The target is a bacterial thioredoxin-dependent peroxiredoxin, an enzyme that reduces peroxides.

Target sequence: MSELQDFQKLVISNAAHVKGLSVGDKAPDFSLPNAVGKNVSLTEMLKSGIVIIKFYRGEWCPICNLDLREVQKNLAEIKSYGASFLAISPQSPDNALTAKEKNSLDYEVLSDADQKVIKAYKLQFDPGDDYHGRRDLTLLNGDGSKTLPVPATFIINTDQTIEAAHVEANYTERMGVAEILGALKVLTEQA

Starting minibinder, 84 residues: QKEVIKKFKKLKKNFNQFKEQNPNSKRVKRLSQYFEDFEEYFEELLEKLKKGKSSGLKEFLQELLENFEELFERAEEKEKKEQQ

Predicted complex (target, then binder):
């Protein structure tokens, strides 16, 4: 088993108790800076339609970049359902700009540098001291903390109700775009 | 650099065999779409590595490859359990 696979097991083990918010919960509101430092409000965006939120670890995470790029490839179809997409990480707005530029992202990439929103969505965990030998989170996170979000996807209806939730301790597993589009189709057909 | 390319080619071969062995699996069909995006991104980064030095790009590629290998291994385990 490679050294990376050992770190993956440690991260997954330390994240295993994290459940996140559930379908039916009211999505916590937030106002977070985007890549240029302008605040973006969840409830303001909900006035225009369904909002999809994806929490990711940071632009330093290779699999996270793949996931962000996959969403971008399908952004036009997501928008065709009247939906908006937000990506949230514990990194600074400068790091969000890096993620947005290197992946050519047209959706908002937000910074939850103090991790208050990550906590409100019940996603925060400590990956453990052995992890910090490979990744110094105090240098990567906007607040210098050693915690991360469990990657998660939430689909939030205009009444602020969580309609879909995918929270997975294995950070390589994600709610794929096909699943997102399927959920959007169901939600908009029932309305 | 050559080691990363060798591992990438081996992963492609193994994944194609897995796909052929499980033509009706929704899990494998979804993973196949994700694998296509992975291939495209990996090749894009590999071209950047070949054209010039990028600090940490080799390690980034290695981690990306290993992350996808883990995802693939978990999918294989899940398919095996469902067939038994």
């Amino acid at each position: 088993m490679s050294e990376l696979q050992d770190f993956q097991k440690l991260v997954i083990s330390n994240a295993a108790h994290v459940k996140g918010l559930s379908v039916g919960d009211k999505a916590p509101d937030f106002s977070l800076p985007n890549a240029v430092g302008k605040n973006v409000s969840l409830t303001e965006m909900l006035k225009s339609g369904i909002v999809i939120i994806k929490f990711y670890r940071g632009e330093w995470c290779p699999i996270c970049n793949l996931d962000l790029r996959e969403v971008q490839k399908n952004l036009a179809e997501i928008k065709s359902y009247g939906a908006s997409f937000l990506a949230i990480s514990p990194q600074s707005p400068d790091n969000a700009l890096t993620a947005k530029e290197k992946n050519s992202l047209d959706y908002e990439v937000l910074s939850d540098a103090d991790q208050k929103v990550i906590k409100a969505y019940k996603l925060q965990f400590d990956p453990g001291d052995d992890y910090h030998g490979r990744r110094d989170l105090t240098l990567l996170n906007g607040d210098g903390s050693k915690t991360l979000p469990v990657p998660a996807t939430f689909i939030i209806n205009t009444d602020q109700t969580i309609e879909a939730a995918h929270v997975e301790a294995n950070y390589t597993e994600r709610m794929g775009v096909a699943e997102i589009l399927g959920a959007l189709k169901v939600l908009t057909e029932q309305a | 650099q050559k080691e990363v390319i060798k591992k990438f080619k081996k992963l492609k071969k193994n994944f194609n065999q897995f796909k052929e062995q499980n033509p009706n699996s929704k899990r494998v069909k979804r993973l196949s779409q994700y694998f296509e995006d992975f291939e495209e991104y990996f090749e894009e980064l590999l071209e950047k590595l070949k054209k010039g030095k990028s600090s940490g790009l080799k390690e980034f590629l290695q981690e990306l490859l290993e992350n996808f290998e883990e995802l693939f291994e978990r999918a294989e385990e899940k398919e095996k359990k469902e067939q038994q």

The site centers on the target helix bearing Pro62, Ile63, Asn65, Leu66, Arg69, Glu70 and Lys73, flanked by Leu4, Arg135 and the loop from Tyr171 to Arg174. The binder faces it with helices 2 and 3. All structures and outcomes here are computed, with nothing measured in a laboratory.

## Variant 1: F60H and L71E

With F60H and L71E, predicted binding falls below that of the starting design, the first running best. On binder helix 3, Phe60 originally packs against target Pro62 and Asn65, while Leu71 grazes Thr172 and Glu173. The variant cannot be placed reliably. Both replacements add polarity, which may suit these surfaces poorly, but their effects cannot be separated.

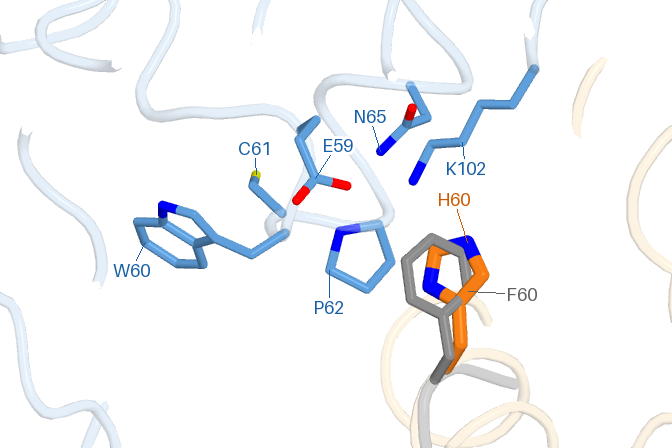
F60H, overlaid on the earlier design's pose, near target Pro62 and Asn65, with the old side chain gray, the new one orange and target residues blue. These views use one predicted model apiece and draw its polar contacts as dashes; the text goes by what most predictions agree on, which may be fewer bonds.

## Variant 2: N67W

For N67W, predicted binding goes down. The binder's Asn67, on helix 3, rests against target Ile63 and Thr172. Tryptophan yields no dependable pose, possibly because its double ring is too bulky here.

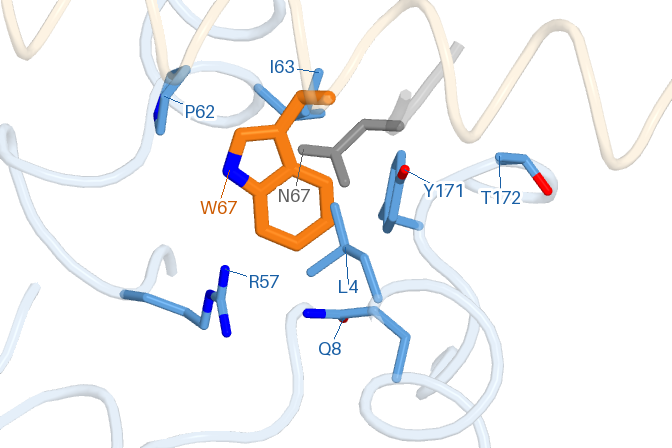
N67W near target Ile63, Tyr171 and Thr172.

## Variant 3: N67Y

Carrying N67Y, the binder is predicted to bind less well than the running best. Again no reliable pose emerges, suggesting that the space beside target Ile63 and Thr172 accommodates rigid aromatic rings poorly.

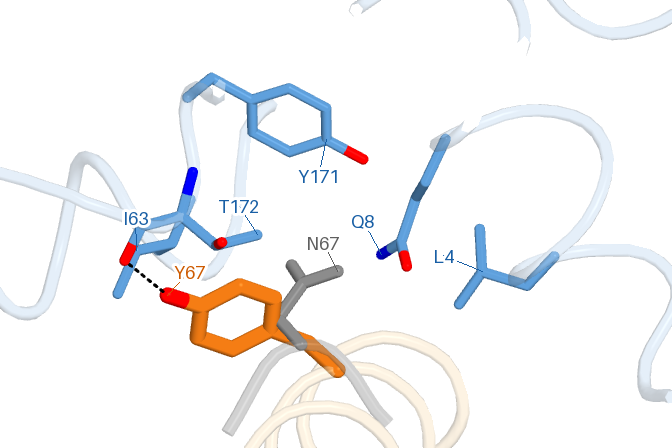
N67Y near target Ile63, Tyr171 and Thr172.

## Variant 4: E59D and N67Q

The E59D and N67Q variant is expected to associate about as readily as the running best. Binder position 59 makes no lasting contact with either acid. The longer Gln67 hydrogen-bonds to the backbone of target Ile63 and packs against Ile63 and Tyr171, leaving Thr172. Binder Tyr34 loses its packing on target Glu70. Neither replacement is kept.

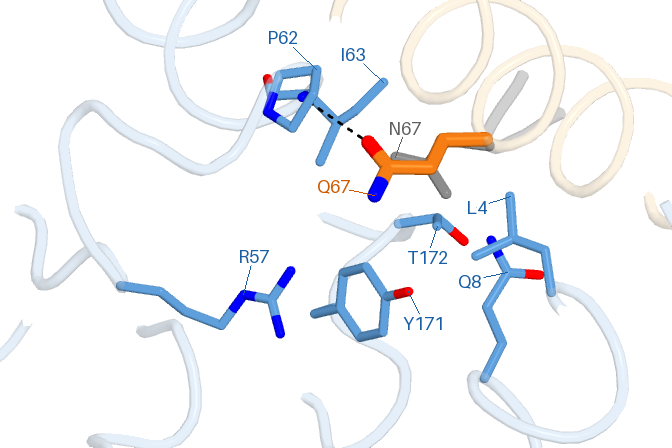
N67Q beside target Pro62, Ile63 and Tyr171.

## Variant 5: F60Y and N67Q

For F60Y with N67Q, the predicted result is approximate parity with the running best. Binder Tyr60 retains the packing on target Pro62 and hydrogen-bonds to Asn65, while Gln67 again reaches the Ile63 backbone. Binder Glu63 slips off target Leu4. The starting design remains the running best.

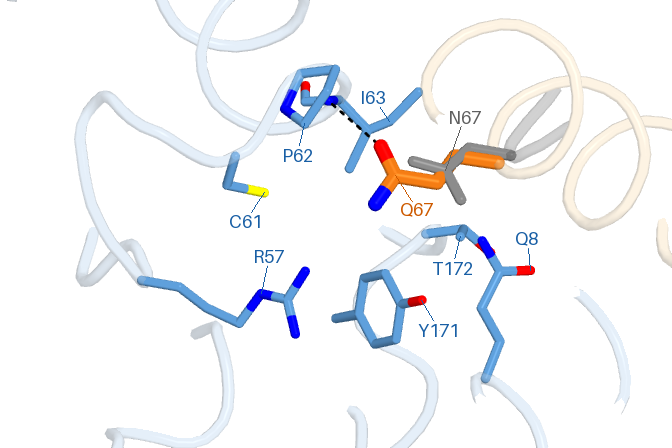
N67Q with target Ile63, Tyr171 and Thr172.

## Variant 6: D37V and E70L

With D37V and E70L, predicted binding goes up sharply. On binder helix 2, Asp37 forms a salt bridge with target Lys73 but lies close to the like charge of target Glu70. Val37 instead packs against target Leu66, Arg69 and Glu70. Binder position 70, on helix 3, barely reaches the target before or after, and binder Phe68 gains packing on Leu66.

Trading repulsion for nonpolar contact is a plausible cause, although neither replacement is tested alone. Both enter the running best.

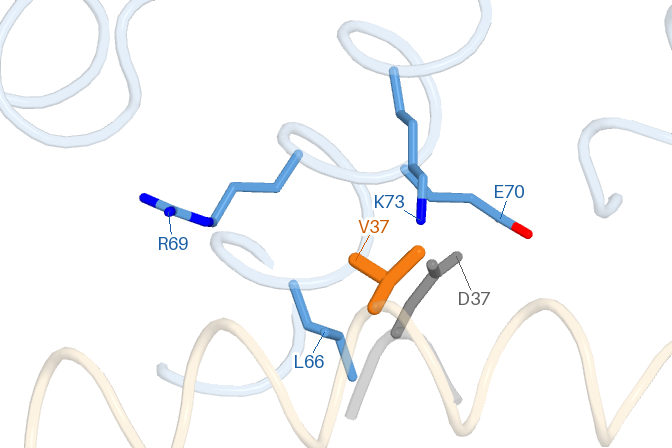
D37V among target Leu66, Arg69, Glu70 and Lys73.

## Variant 7: N67Q

Carrying N67Q alone, the binder is essentially unchanged in predicted binding. Gln67 keeps the asparagine's contacts with target Ile63 and Thr172, adding Tyr171 and the backbone hydrogen bond to Ile63. These extra contacts bring no clear benefit, and the replacement is not kept.

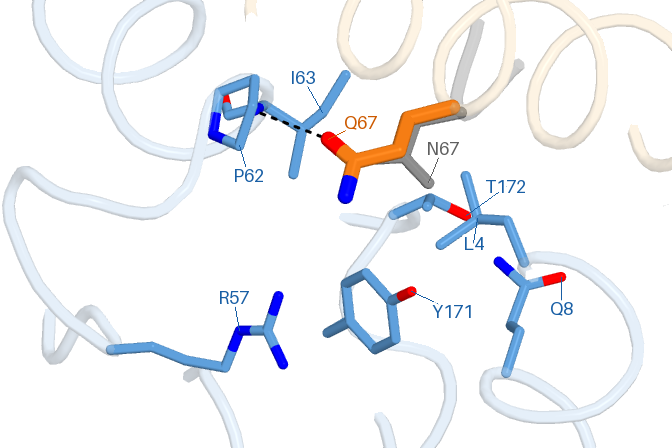
N67Q alongside target Ile63, Tyr171 and Thr172.

## Variant 8: E44Q

The E44Q variant is expected to associate less readily than the running best. On binder helix 2, Glu44's salt bridge with target Arg69 becomes a hydrogen bond from a neutral amide. Since the side chains are similar in size, the charge appears to be what matters.

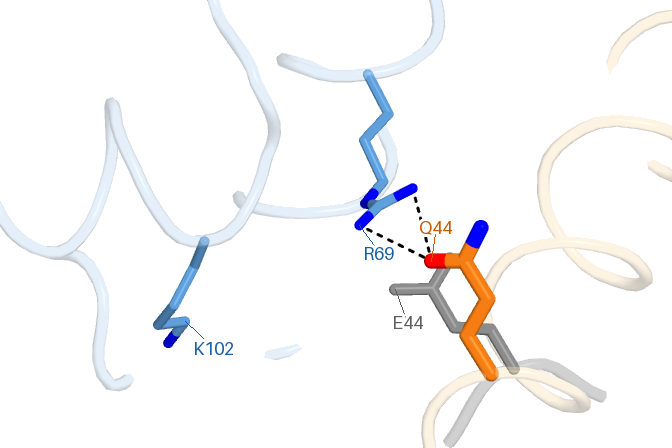
E44Q near target Arg69 and Lys102.

## Variant 9: E63M and R74N

For E63M with R74N, the predicted result is a loss relative to the running best. Both sit on binder helix 3. Met63 keeps the packing on target Pro62 but gives up Leu4 and the salt bridge with Arg135. The short, neutral Asn74 loses arginine's packing and salt bridge with target Glu173. Binder Leu70 gains contacts while Glu66, Asn67 and Phe68 each lose one. Removing either ion pair could contribute to the loss.

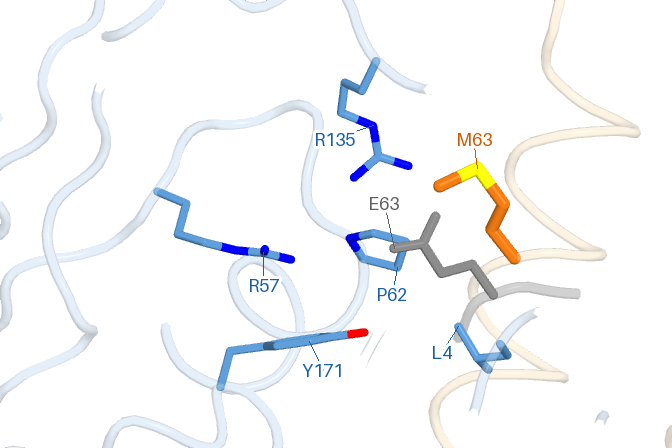
E63M near target Leu4, Pro62 and Arg135.

## Variant 10: F60L

For F60L, predicted binding drops steeply. Binder Leu60 packs on target Pro62 as phenylalanine does, and binder Tyr34 loses its packing on Arg174. These contacts hardly explain so large a drop, though a flat aromatic face may fit the proline ring better than a branched chain.

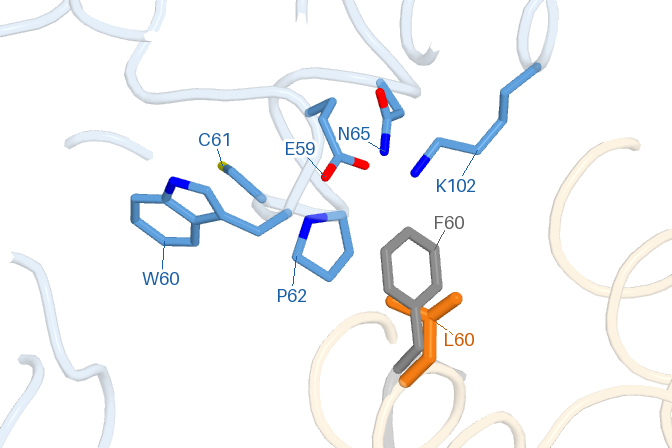
F60L beside target Trp60, Pro62 and Asn65.

## Variant 11: L71I

Carrying L71I, the binder is improved in predicted binding. Binder Leu71 packs only on target Thr172, whereas Ile71 also reaches Ile63. Branching nearer the backbone seems to fit this nonpolar surface better, even though binder Tyr41 loses contact with target Leu66. L71I joins the running best.

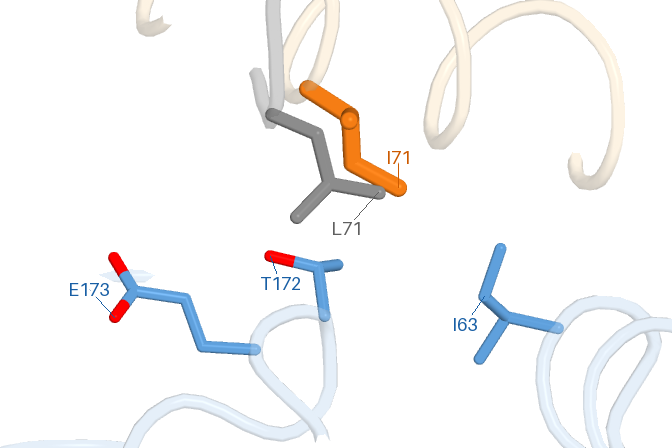
L71I near target Ile63, Thr172 and Glu173.

## Variant 12: F60I

The F60I variant is expected to bind more weakly than the running best. Binder Ile60 still touches target Pro62, and binder Tyr41 gains contacts with Asn65 and Leu66, but Ile71 loses target Ile63. Together with F60L, this suggests that position 60 needs more than a nonpolar side chain.

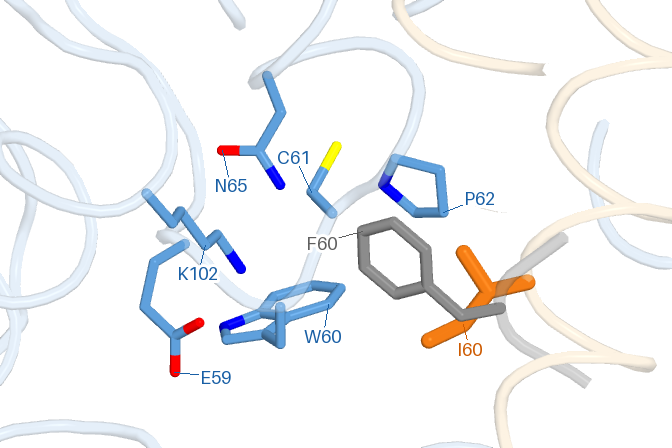
F60I beside target Trp60, Pro62 and Asn65.

## Variant 13: F68H and R74N

For F68H with R74N, the predicted result is a large loss. On binder helix 3, Phe68 packs against target Leu66, which the more polar His68 only brushes. Asn74 makes no steady contact, forfeiting the salt bridge with target Glu173. Binder Arg30, Val37 and Asn67 also lose packing, while Tyr41 regains Leu66. The two replacements' shares of the loss are unknown.

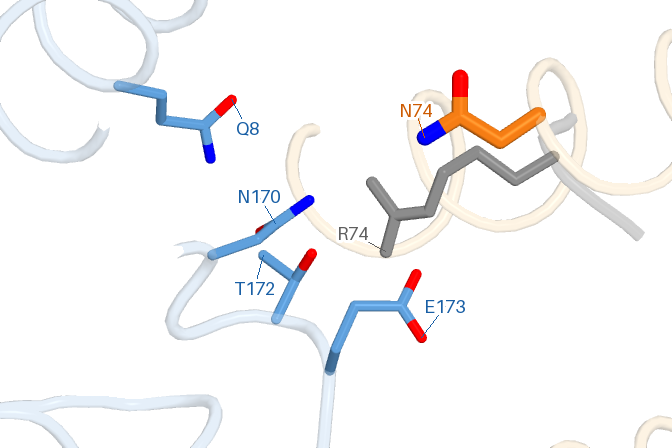
R74N near target Thr172 and Glu173.

## Variant 14: F60Y and N67Q

With F60Y and N67Q on the current running best, predicted binding goes up. Binder Tyr60 keeps a ring against target Pro62 and adds a hydrogen bond to Asn65, while Gln67 bonds to the Ile63 backbone and leaves Thr172. Further along helix 3, Ile71 gains target Tyr171, Arg74 shifts its packing from Glu173 to Thr172, and Lys78 forms a salt bridge with Glu173.

The same pair makes little difference in variant 5, so its benefit apparently depends on one or more of D37V, E70L and L71I. Both replacements are carried forward.

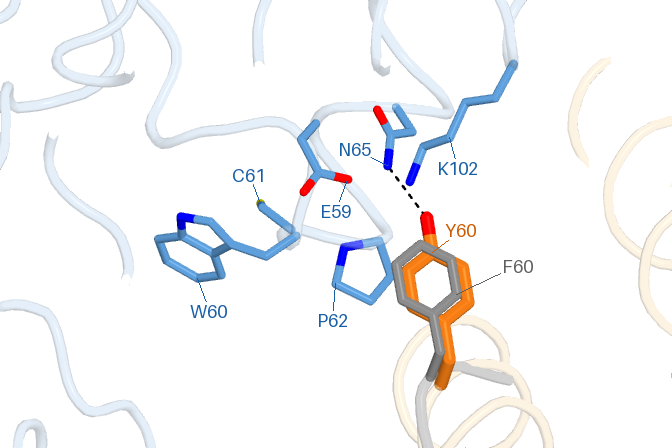
F60Y beside target Trp60, Pro62 and Asn65.

## Variant 15: Y34W and Q67K

Carrying Y34W and Q67K, the binder is greatly impaired in predicted binding. On binder helix 2, Trp34 keeps tyrosine's packing on target Leu66, Glu70 and Arg174 and adds Ile63, but loses the hydrogen bonds to Asp67 and Arg174. Binder Lys67 gives up the backbone bond to Ile63 and brings a positive charge near target Arg57. Lost hydrogen bonds and repulsion may both contribute.

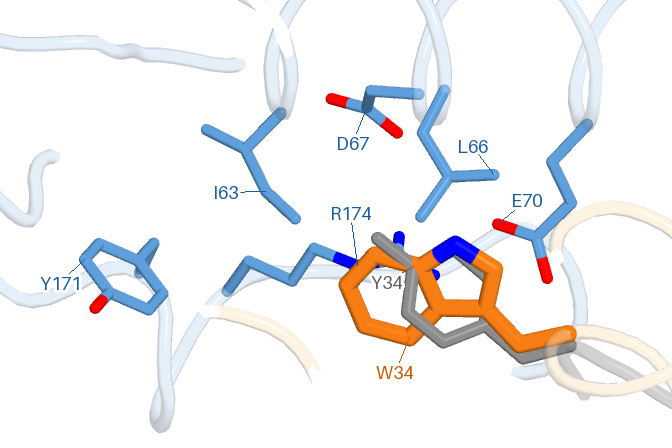
Y34W among target Leu66, Asp67, Glu70 and Arg174.

## What the target favors

The best design overall is variant 14, carrying D37V, F60Y, N67Q, E70L and L71I. It has a confidently modelled interface and is predicted to bind far better than the starting design.

Final sequence: QKEVIKKFKKLKKNFNQFKEQNPNSKRVKRLSQYFEVFEEYFEELLEKLKKGKSSGLKEYLQELLEQFELIFERAEEKEKKEQQ

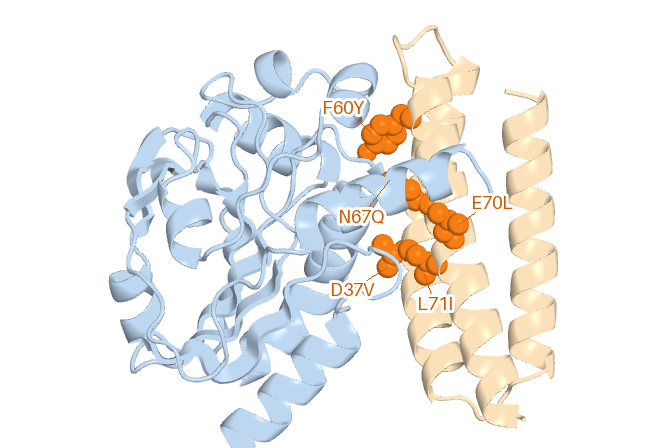
The final complex, with the target pale blue, the binder pale orange and side chains that differ from the start as orange spheres.

The predictions favor a nonpolar center, with binder Val37, Tyr41, Leu64 and Phe68 around target Leu66, and Ile71 against Ile63. They prefer phenylalanine or tyrosine at binder position 60, over target Pro62. Hydrogen bonds complement this packing, from Tyr60 to target Asn65, Gln67 to the Ile63 backbone, and Tyr34 to Asp67 and Arg174.

At the rim, the predictions favor opposite charges: binder Glu44 against target Arg69, Glu63 against Arg135, and Arg74 and Lys78 against Glu173. Of these, only Glu44 is tested alone.

They disfavor leucine or isoleucine at binder position 60, large aromatic rings at 67 and a neutral amide at 44. Paired replacements suggest, less firmly, avoiding an acid at 37, lysine at 67, tryptophan at 34, polar side chains at 68 or 71, and loss of the charges at 63 and 74.